Client: How does a binder grip a site that mixes charged helices, hydrophobic side chains and exposed loop backbone? My target is a Bacteroides lanthionine synthetase C-like family protein.

Target sequence: MGKVDEALLKRIADHQMLHGSFRRDLGVLNGKMGIVLFFFHYARYTGRVLYEDFAGEMLEEVIQELHSDLPIRFSDGLCGIGWGVEYLIQNAFIAGDSDEILEDLDQKIMEWDPRRATDLSFESGLEGVACYASSRLKSTVRNRMPFDQVYLSELEMAVQQKGLRMRLELDDVFVRVIDIGNIEEEVSWKYGLKMIAL

Starting nanobody, numbered sequentially: QVQLVESGGGLVQPGGSLRLSCAASGFTLSSYQMTWVRQAPGKGPEWIAVINPAGRTFRTDSTKGRFTISRDNAKNTLYLQMTSLKPEDTALYYCAKAYDITRRAKYRGPGTQVTVSS

Computed backbone of the complex, before any changes:
Amino acid sequence: MGKVDEALLKRIADHQMLHGSFRRDLGVLNGKMGIVLFFFHYARYTGRVLYEDFAGEMLEEVIQELHSDLPIRFSDGLCGIGWGVEYLIQNAFIAGDSDEILEDLDQKIMEWDPRRATDLSFESGLEGVACYASSRLKSTVRNRMPFDQVYLSELEMAVQQKGLRMRLELDDVFVRVIDIGNIEEEVSWKYGLKMIAL
Amino acid sequence: QVQLVESGGGLVQPGGSLRLSCAASGFTLSSYQMTWVRQAPGKGPEWIAVINPAGRTFRTDSTKGRFTISRDNAKNTLYLQMTSLKPEDTALYYCAKAYDITRRAKYRGPGTQVTVSS
């Protein structure tokens, strides 16, 4: 059953428009990138261009701030933000050259050695890195390999050696993004996404 | 010189159908993500549907599946097939290049008027 609580959904959107730009966390699980995902979906749900414009402006803020020393992890760092960009492009919420946008991010991620990973989790470890790398490799708009072959071999071997079994498809990862994290407030954007994007 | 020109609008009775066309010149339509947008008098613009270069399409839930975007690459033309038209569909309909985070340029056509009235 997909009946939508329209009043609650609007309260979520109004709340996040007022407060979302003030979040310091840029990440996909609990930060600005997650709010960006919500507003692109909400724009598609409502048809209202103002929500698309808001989402686009916030996304540009996130991308401009990628010059900071953000961690590579999925939750609040480069892998999650990069995954969000690929998700938006591959689902036609935005257009763009992900190779151009993500080049510096990919270089930074390759500085991390997957063979030495001790944290295997989605949020902060090897699984999250693998989810991002998979999204880049499966991009239908990709013009080149985003990572060098040595890094890709090392990542694949680490995943196999550690026995990770995970679903890496964009839609499977999306479900994890909206299910993981703290839904303490009534006006959570994750609750909004559960209503309109599943 | 880039140009988008819409056609196919007009007066139609409720329940009717129309197919809108958007002829593109000065660029190859299929190389860009393209969208249809509408704007009723005194209201904000409303996003309807998008088609990416690979040919995948997405549309707003707000029209409840009644409108379908498509294109003909040989004619360099974008289409919007509209069915089960209602008075609230009355608006100016225009095509545009979709938002591109790599490229900031936007371009739209002048639009074609659709009026649904008995």

Consultant: All structures and outcomes here are predictions, untested by experiment. Initially, the nanobody's framework meets the target around Arg44 to Val49, CDR2 reaches Gln90 to Ala92, and CDR3 pairs with the backbone of Ala95. Our reference is always the best design so far.

Client: How does swapping arginine 59 to tryptophan and threonine 102 to histidine fare?

Consultant: Far worse, by prediction. Binder Arg59 grazes target Arg44, and Thr102 hydrogen-bonds to the target's Asp97 backbone. The mutant cannot be placed reliably, leaving the cause open.

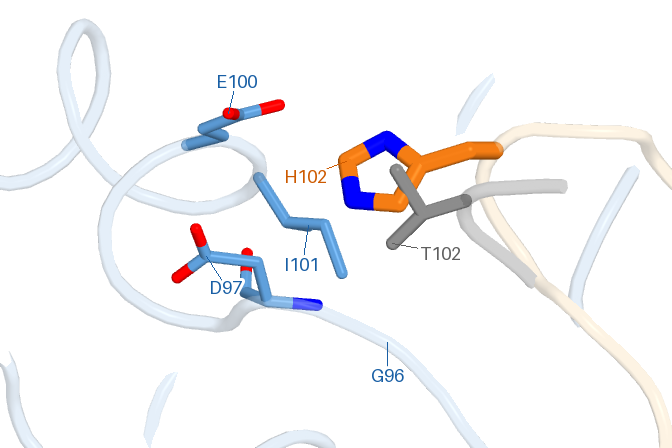
Threonine 102 to histidine near target Asp97 and Glu100, with the old side chain gray, the new orange and the target blue. Only one of the repeated predictions is pictured each time, with dashes for its possible hydrogen bonds; the text counts only contacts that most of the models share.

Client: With valine 50 to threonine and asparagine 52 to aspartate, would binding stay the same?

Consultant: No, it is expected to decrease. Position 52 loses its light touch on target Ala92, and binder Thr60 and Asp61 lose hydrogen bonds to target backbone, suggesting a disturbed framework contact.

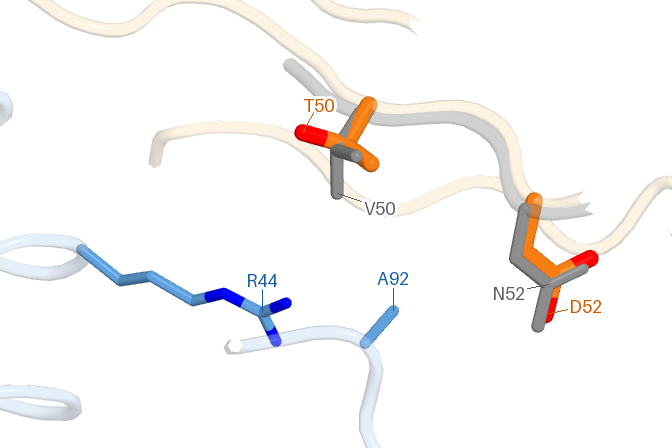
Valine 50 to threonine and asparagine 52 to aspartate, near target Arg44 and Ala92.

Client: Would tyrosine 32 to histidine bind better or worse?

Consultant: Better, as modelled, so it becomes the reference. Neither CDR1 residue touches the target steadily, so contacts don't explain the gain.

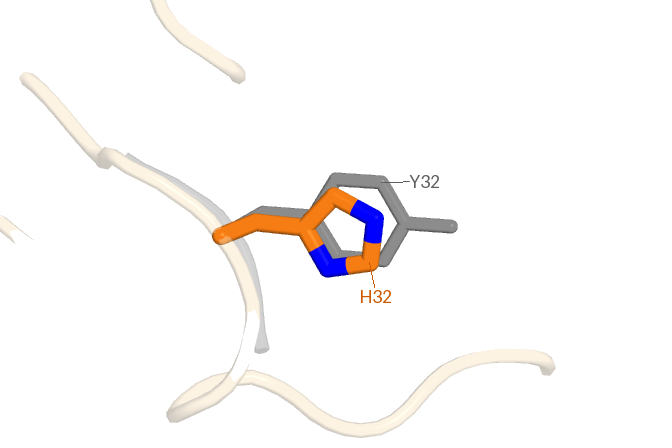
Tyrosine 32 to histidine, with no target residue close enough to draw.

Client: How about glutamine 33 to phenylalanine with threonine 102 to tyrosine?

Consultant: Its predicted binding is far worse. Both rings pack against the target, but hydrogen bonds to its Ala92, Ile94 and Asp97 backbone disappear. Exposed backbone probably needs those polar partners.

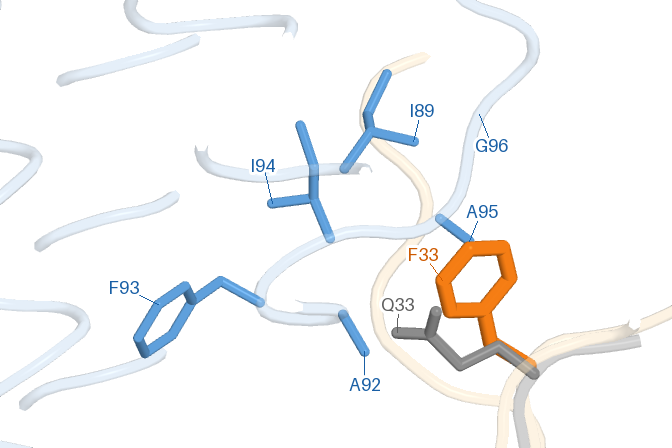
Glutamine 33 to phenylalanine, near target Ala92, Ile94 and Ala95.

Client: Would valine 50 to threonine plus isoleucine 101 to phenylalanine leave binding unchanged?

Consultant: No, computed binding falls. The ring misses target Ile63 and Ile101, which isoleucine reaches, and binder Gln33 and Thr60 lose hydrogen bonds. Either swap could be responsible.

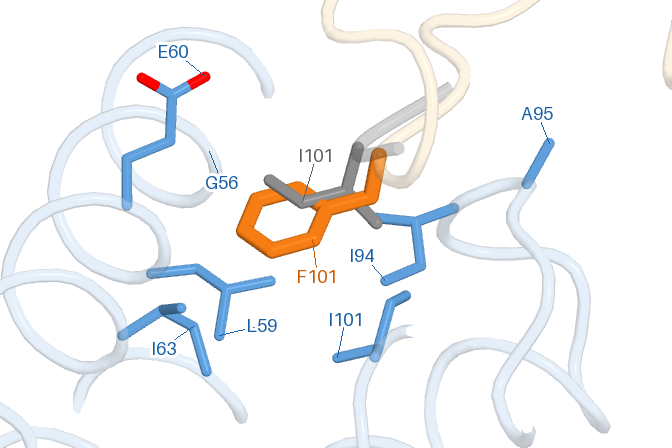
Isoleucine 101 to phenylalanine, near target Leu59, Ile63 and Ile94.

Client: Is tyrosine 99 to asparagine with isoleucine 101 to leucine better or worse?

Consultant: Better, by prediction, and both swaps carry forward. Both positions keep their backbone bonds to target Ala95 but lose contact with its Glu60, so the contacts offer no clear explanation.

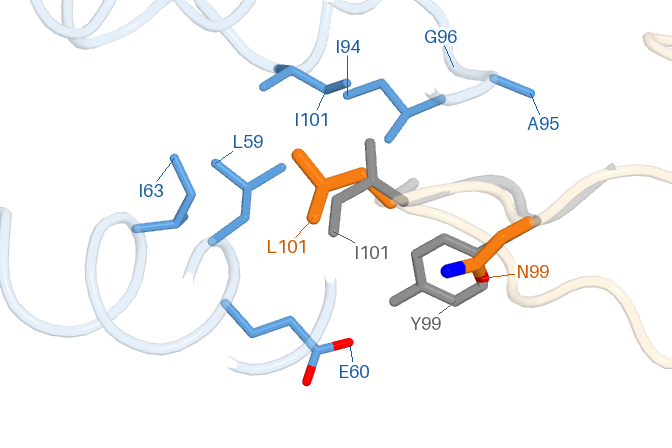
Tyrosine 99 to asparagine and isoleucine 101 to leucine, near target Glu60 and Ala95.

Client: How does valine 50 to leucine with phenylalanine 58 to histidine fare?

Consultant: Far worse, with no dependable modelled pose. In the reference, both residues rest on target Ala92, and Phe58 also covers target Arg44 and Asn91. Crowding or added polarity might spoil that fit.

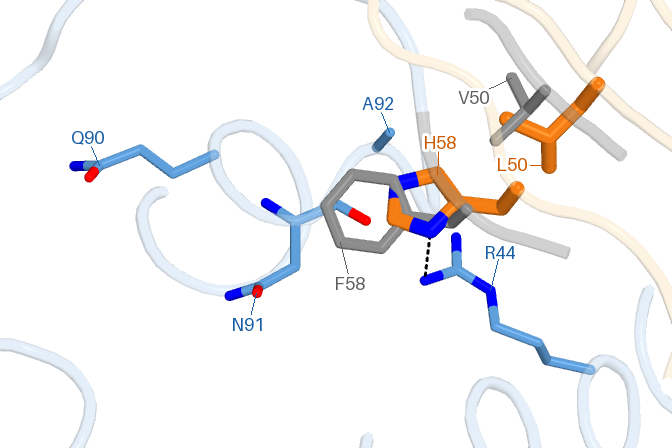
Valine 50 to leucine and phenylalanine 58 to histidine, near target Arg44 and Ala92.

Client: Would binding hold with phenylalanine 58 to leucine and asparagine 99 to aspartate?

Consultant: No, it is predicted to drop sharply, and the placement is uncertain. The ring against target Arg44 is gone, and aspartate may be repelled near target Glu60.

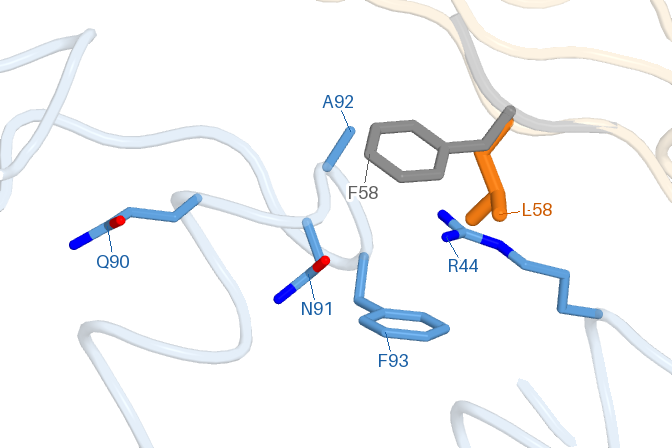
Phenylalanine 58 to leucine, laid onto the earlier design's pose, near target Arg44 and Asn91.

Client: Does arginine 56 to leucine with asparagine 99 to tryptophan help or hurt?

Consultant: It hurts predicted binding greatly. Tryptophan adds packing on target Gly56, Glu60 and Ile94, but leucine cannot replace arginine's hydrogen bond to the target's Gln90 backbone, which may matter more.

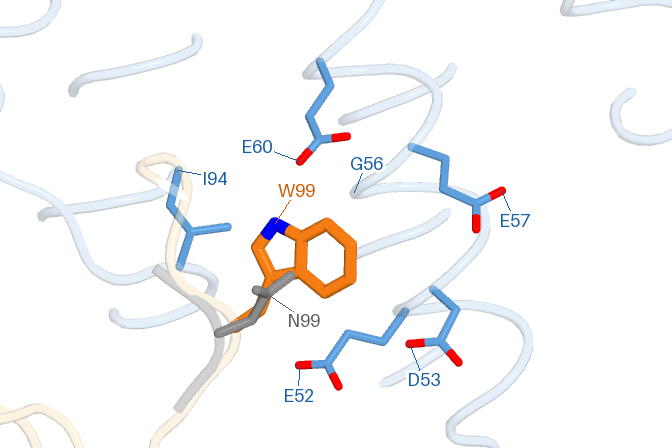
Asparagine 99 to tryptophan, near target Gly56, Glu60 and Ile94.

Client: How does leucine 101 to isoleucine fare alone?

Consultant: About equally in the predictions, so leucine stays. Both nestle against target Leu59, Ile94 and Ile101, with isoleucine adding Ile63. This suggests that Asn99 accounts for the earlier paired gain.

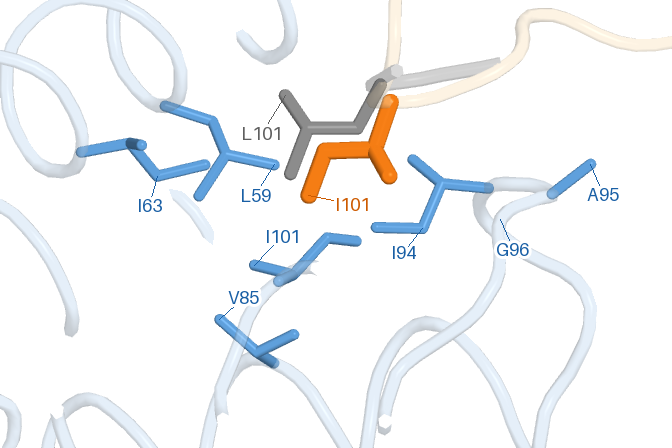
Leucine 101 to isoleucine, near target Leu59, Ile63 and Ile94.

Client: Would phenylalanine 58 to threonine plus leucine 101 to asparagine preserve binding?

Consultant: No, computed binding falls steeply, and no trustworthy pose emerges. Polar side chains replace two hydrophobic ones, plausibly weakening packing around target Ala92 and Leu59.

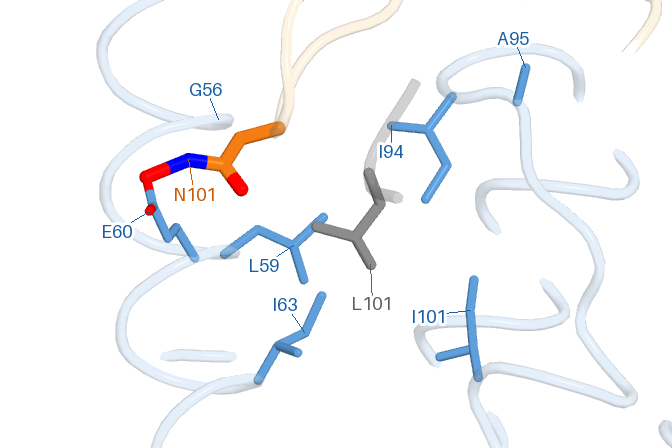
Leucine 101 to asparagine, near target Leu59, Ile63 and Ile94.

Client: Better or worse with arginine 56 to leucine and arginine 59 to lysine?

Consultant: Much worse, as predicted, with no convincing placement. Lysine keeps the charge at 59, while leucine again cannot bond to target Gln90, making it the likelier cause.

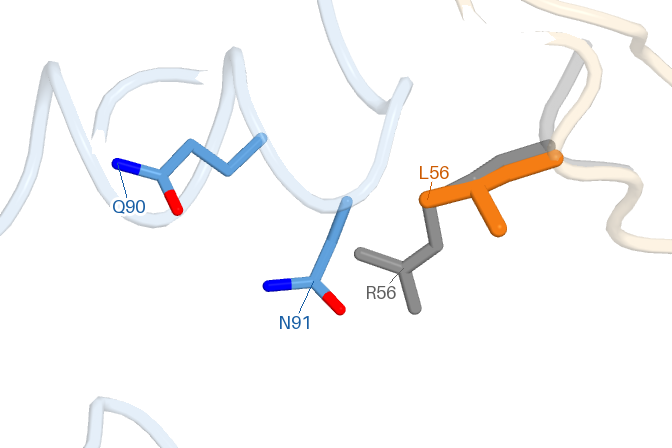
Arginine 56 to leucine, near target Gln90 and Asn91.

Client: How does asparagine 99 to arginine with alanine 105 to glycine fare?

Consultant: Better in the model, and this mutant becomes the reference. Arg99 keeps the backbone bond and adds salt bridges to target Asp53 and Glu60, while binder Thr102 gains a hydrogen bond to target Asp97. Charge pairing probably helps, though Gly105, without steady contacts, could contribute through loop flexibility.

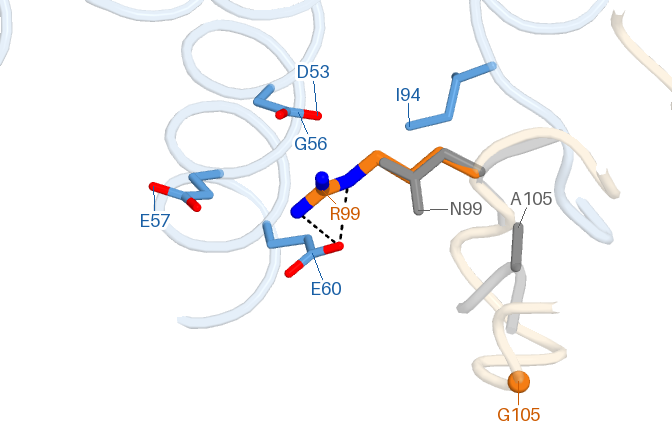
Asparagine 99 to arginine and alanine 105 to glycine, with target Asp53 and Glu60.

Client: If leucine 101 to glycine were the only difference, would binding remain the same?

Consultant: No, it is expected to weaken. The backbone bond to target Ala95 survives, but packing on its Leu59, Ile63, Ile94 and Ile101 vanishes. That hydrophobic patch apparently needs filling.

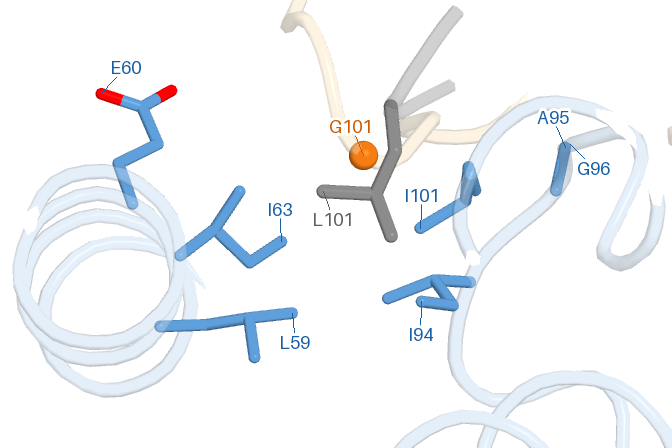
Leucine 101 to glycine, near target Leu59, Ile63, Ile94 and Ile101.

Client: Would arginine 56 to proline with leucine 101 to isoleucine bind better or worse?

Consultant: Far worse, as computed. Isoleucine keeps leucine's contacts, but the bond to target Gln90 goes, and binder Phe58 slips off target Asn91 and Ala92. Given isoleucine's earlier neutrality, proline is the probable cause.

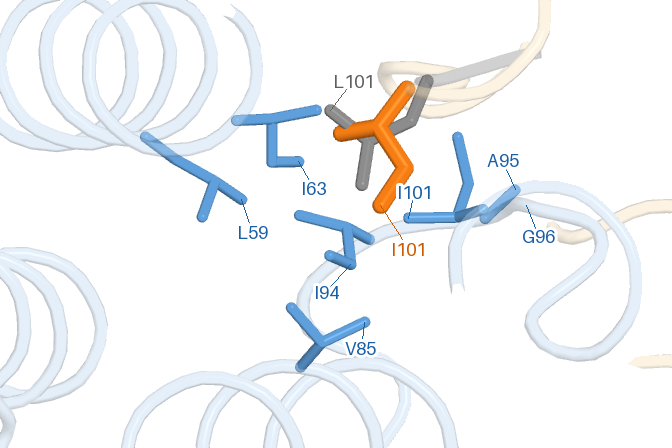
Leucine 101 to isoleucine, with target Leu59, Ile94 and Ala95.

Client: And how does phenylalanine 58 to methionine with leucine 101 to phenylalanine compare?

Consultant: Predicted binding is much poorer. Methionine keeps the same partners, but the new ring misses target Ile101, and binder Arg99 loses its salt bridge to target Asp53. The extra bulk may displace CDR3.

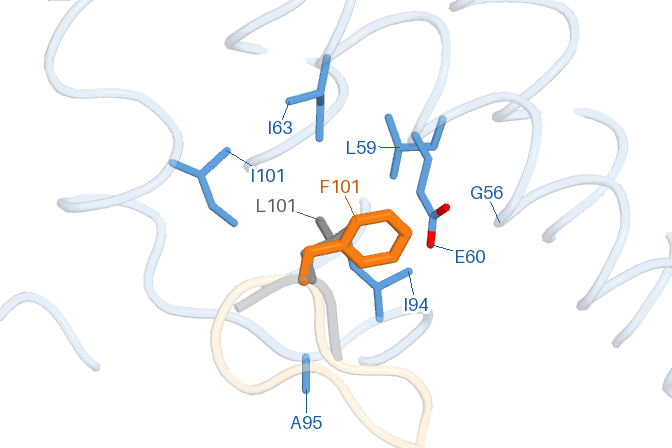
Leucine 101 to phenylalanine, near target Gly56, Leu59 and Glu60.

Client: Would binding be unchanged by phenylalanine 58 to valine and aspartate 100 to asparagine?

Consultant: No, modelled binding decreases. Position 100 still touches target Ala95, but valine reaches only target Arg44, losing Asn91 and Ala92. It may be too short, although the lost charge at 100 could also count.

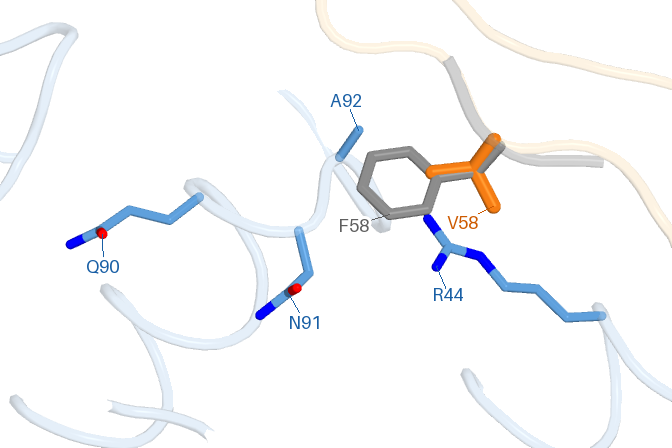
Phenylalanine 58 to valine, near target Arg44, Asn91 and Ala92.

Client: Which design is best overall?

Consultant: The one combining tyrosine 32 to histidine, tyrosine 99 to arginine, isoleucine 101 to leucine and alanine 105 to glycine. It is predicted to bind far better than the start, with a confidently modelled interface.

Final sequence: QVQLVESGGGLVQPGGSLRLSCAASGFTLSSHQMTWVRQAPGKGPEWIAVINPAGRTFRTDSTKGRFTISRDNAKNTLYLQMTSLKPEDTALYYCAKARDLTRRGKYRGPGTQVTVSS

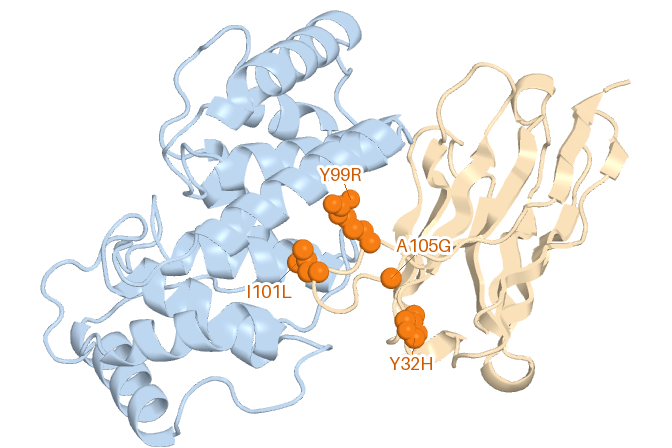
The final complex, with the target pale blue, the binder pale orange and side chains that differ from the start as orange spheres.

Client: So what does this target want from a binder?

Consultant: The predictions favor leucine or isoleucine at binder position 101 for the hydrophobic patch, arginine at 99 for the acidic helix, and phenylalanine at 58 across target Arg44, Asn91 and Ala92. They also favor keeping binder Gln33, Arg56, Thr60 and Thr102 as polar partners for target backbone, along with His32, whose benefit is unexplained.

They disfavor glycine at 101 and, less certainly because those swaps come paired, aromatic or polar residues there, acid at 99, replacing Phe58, and trading hydrogen bonds to target backbone for bulk.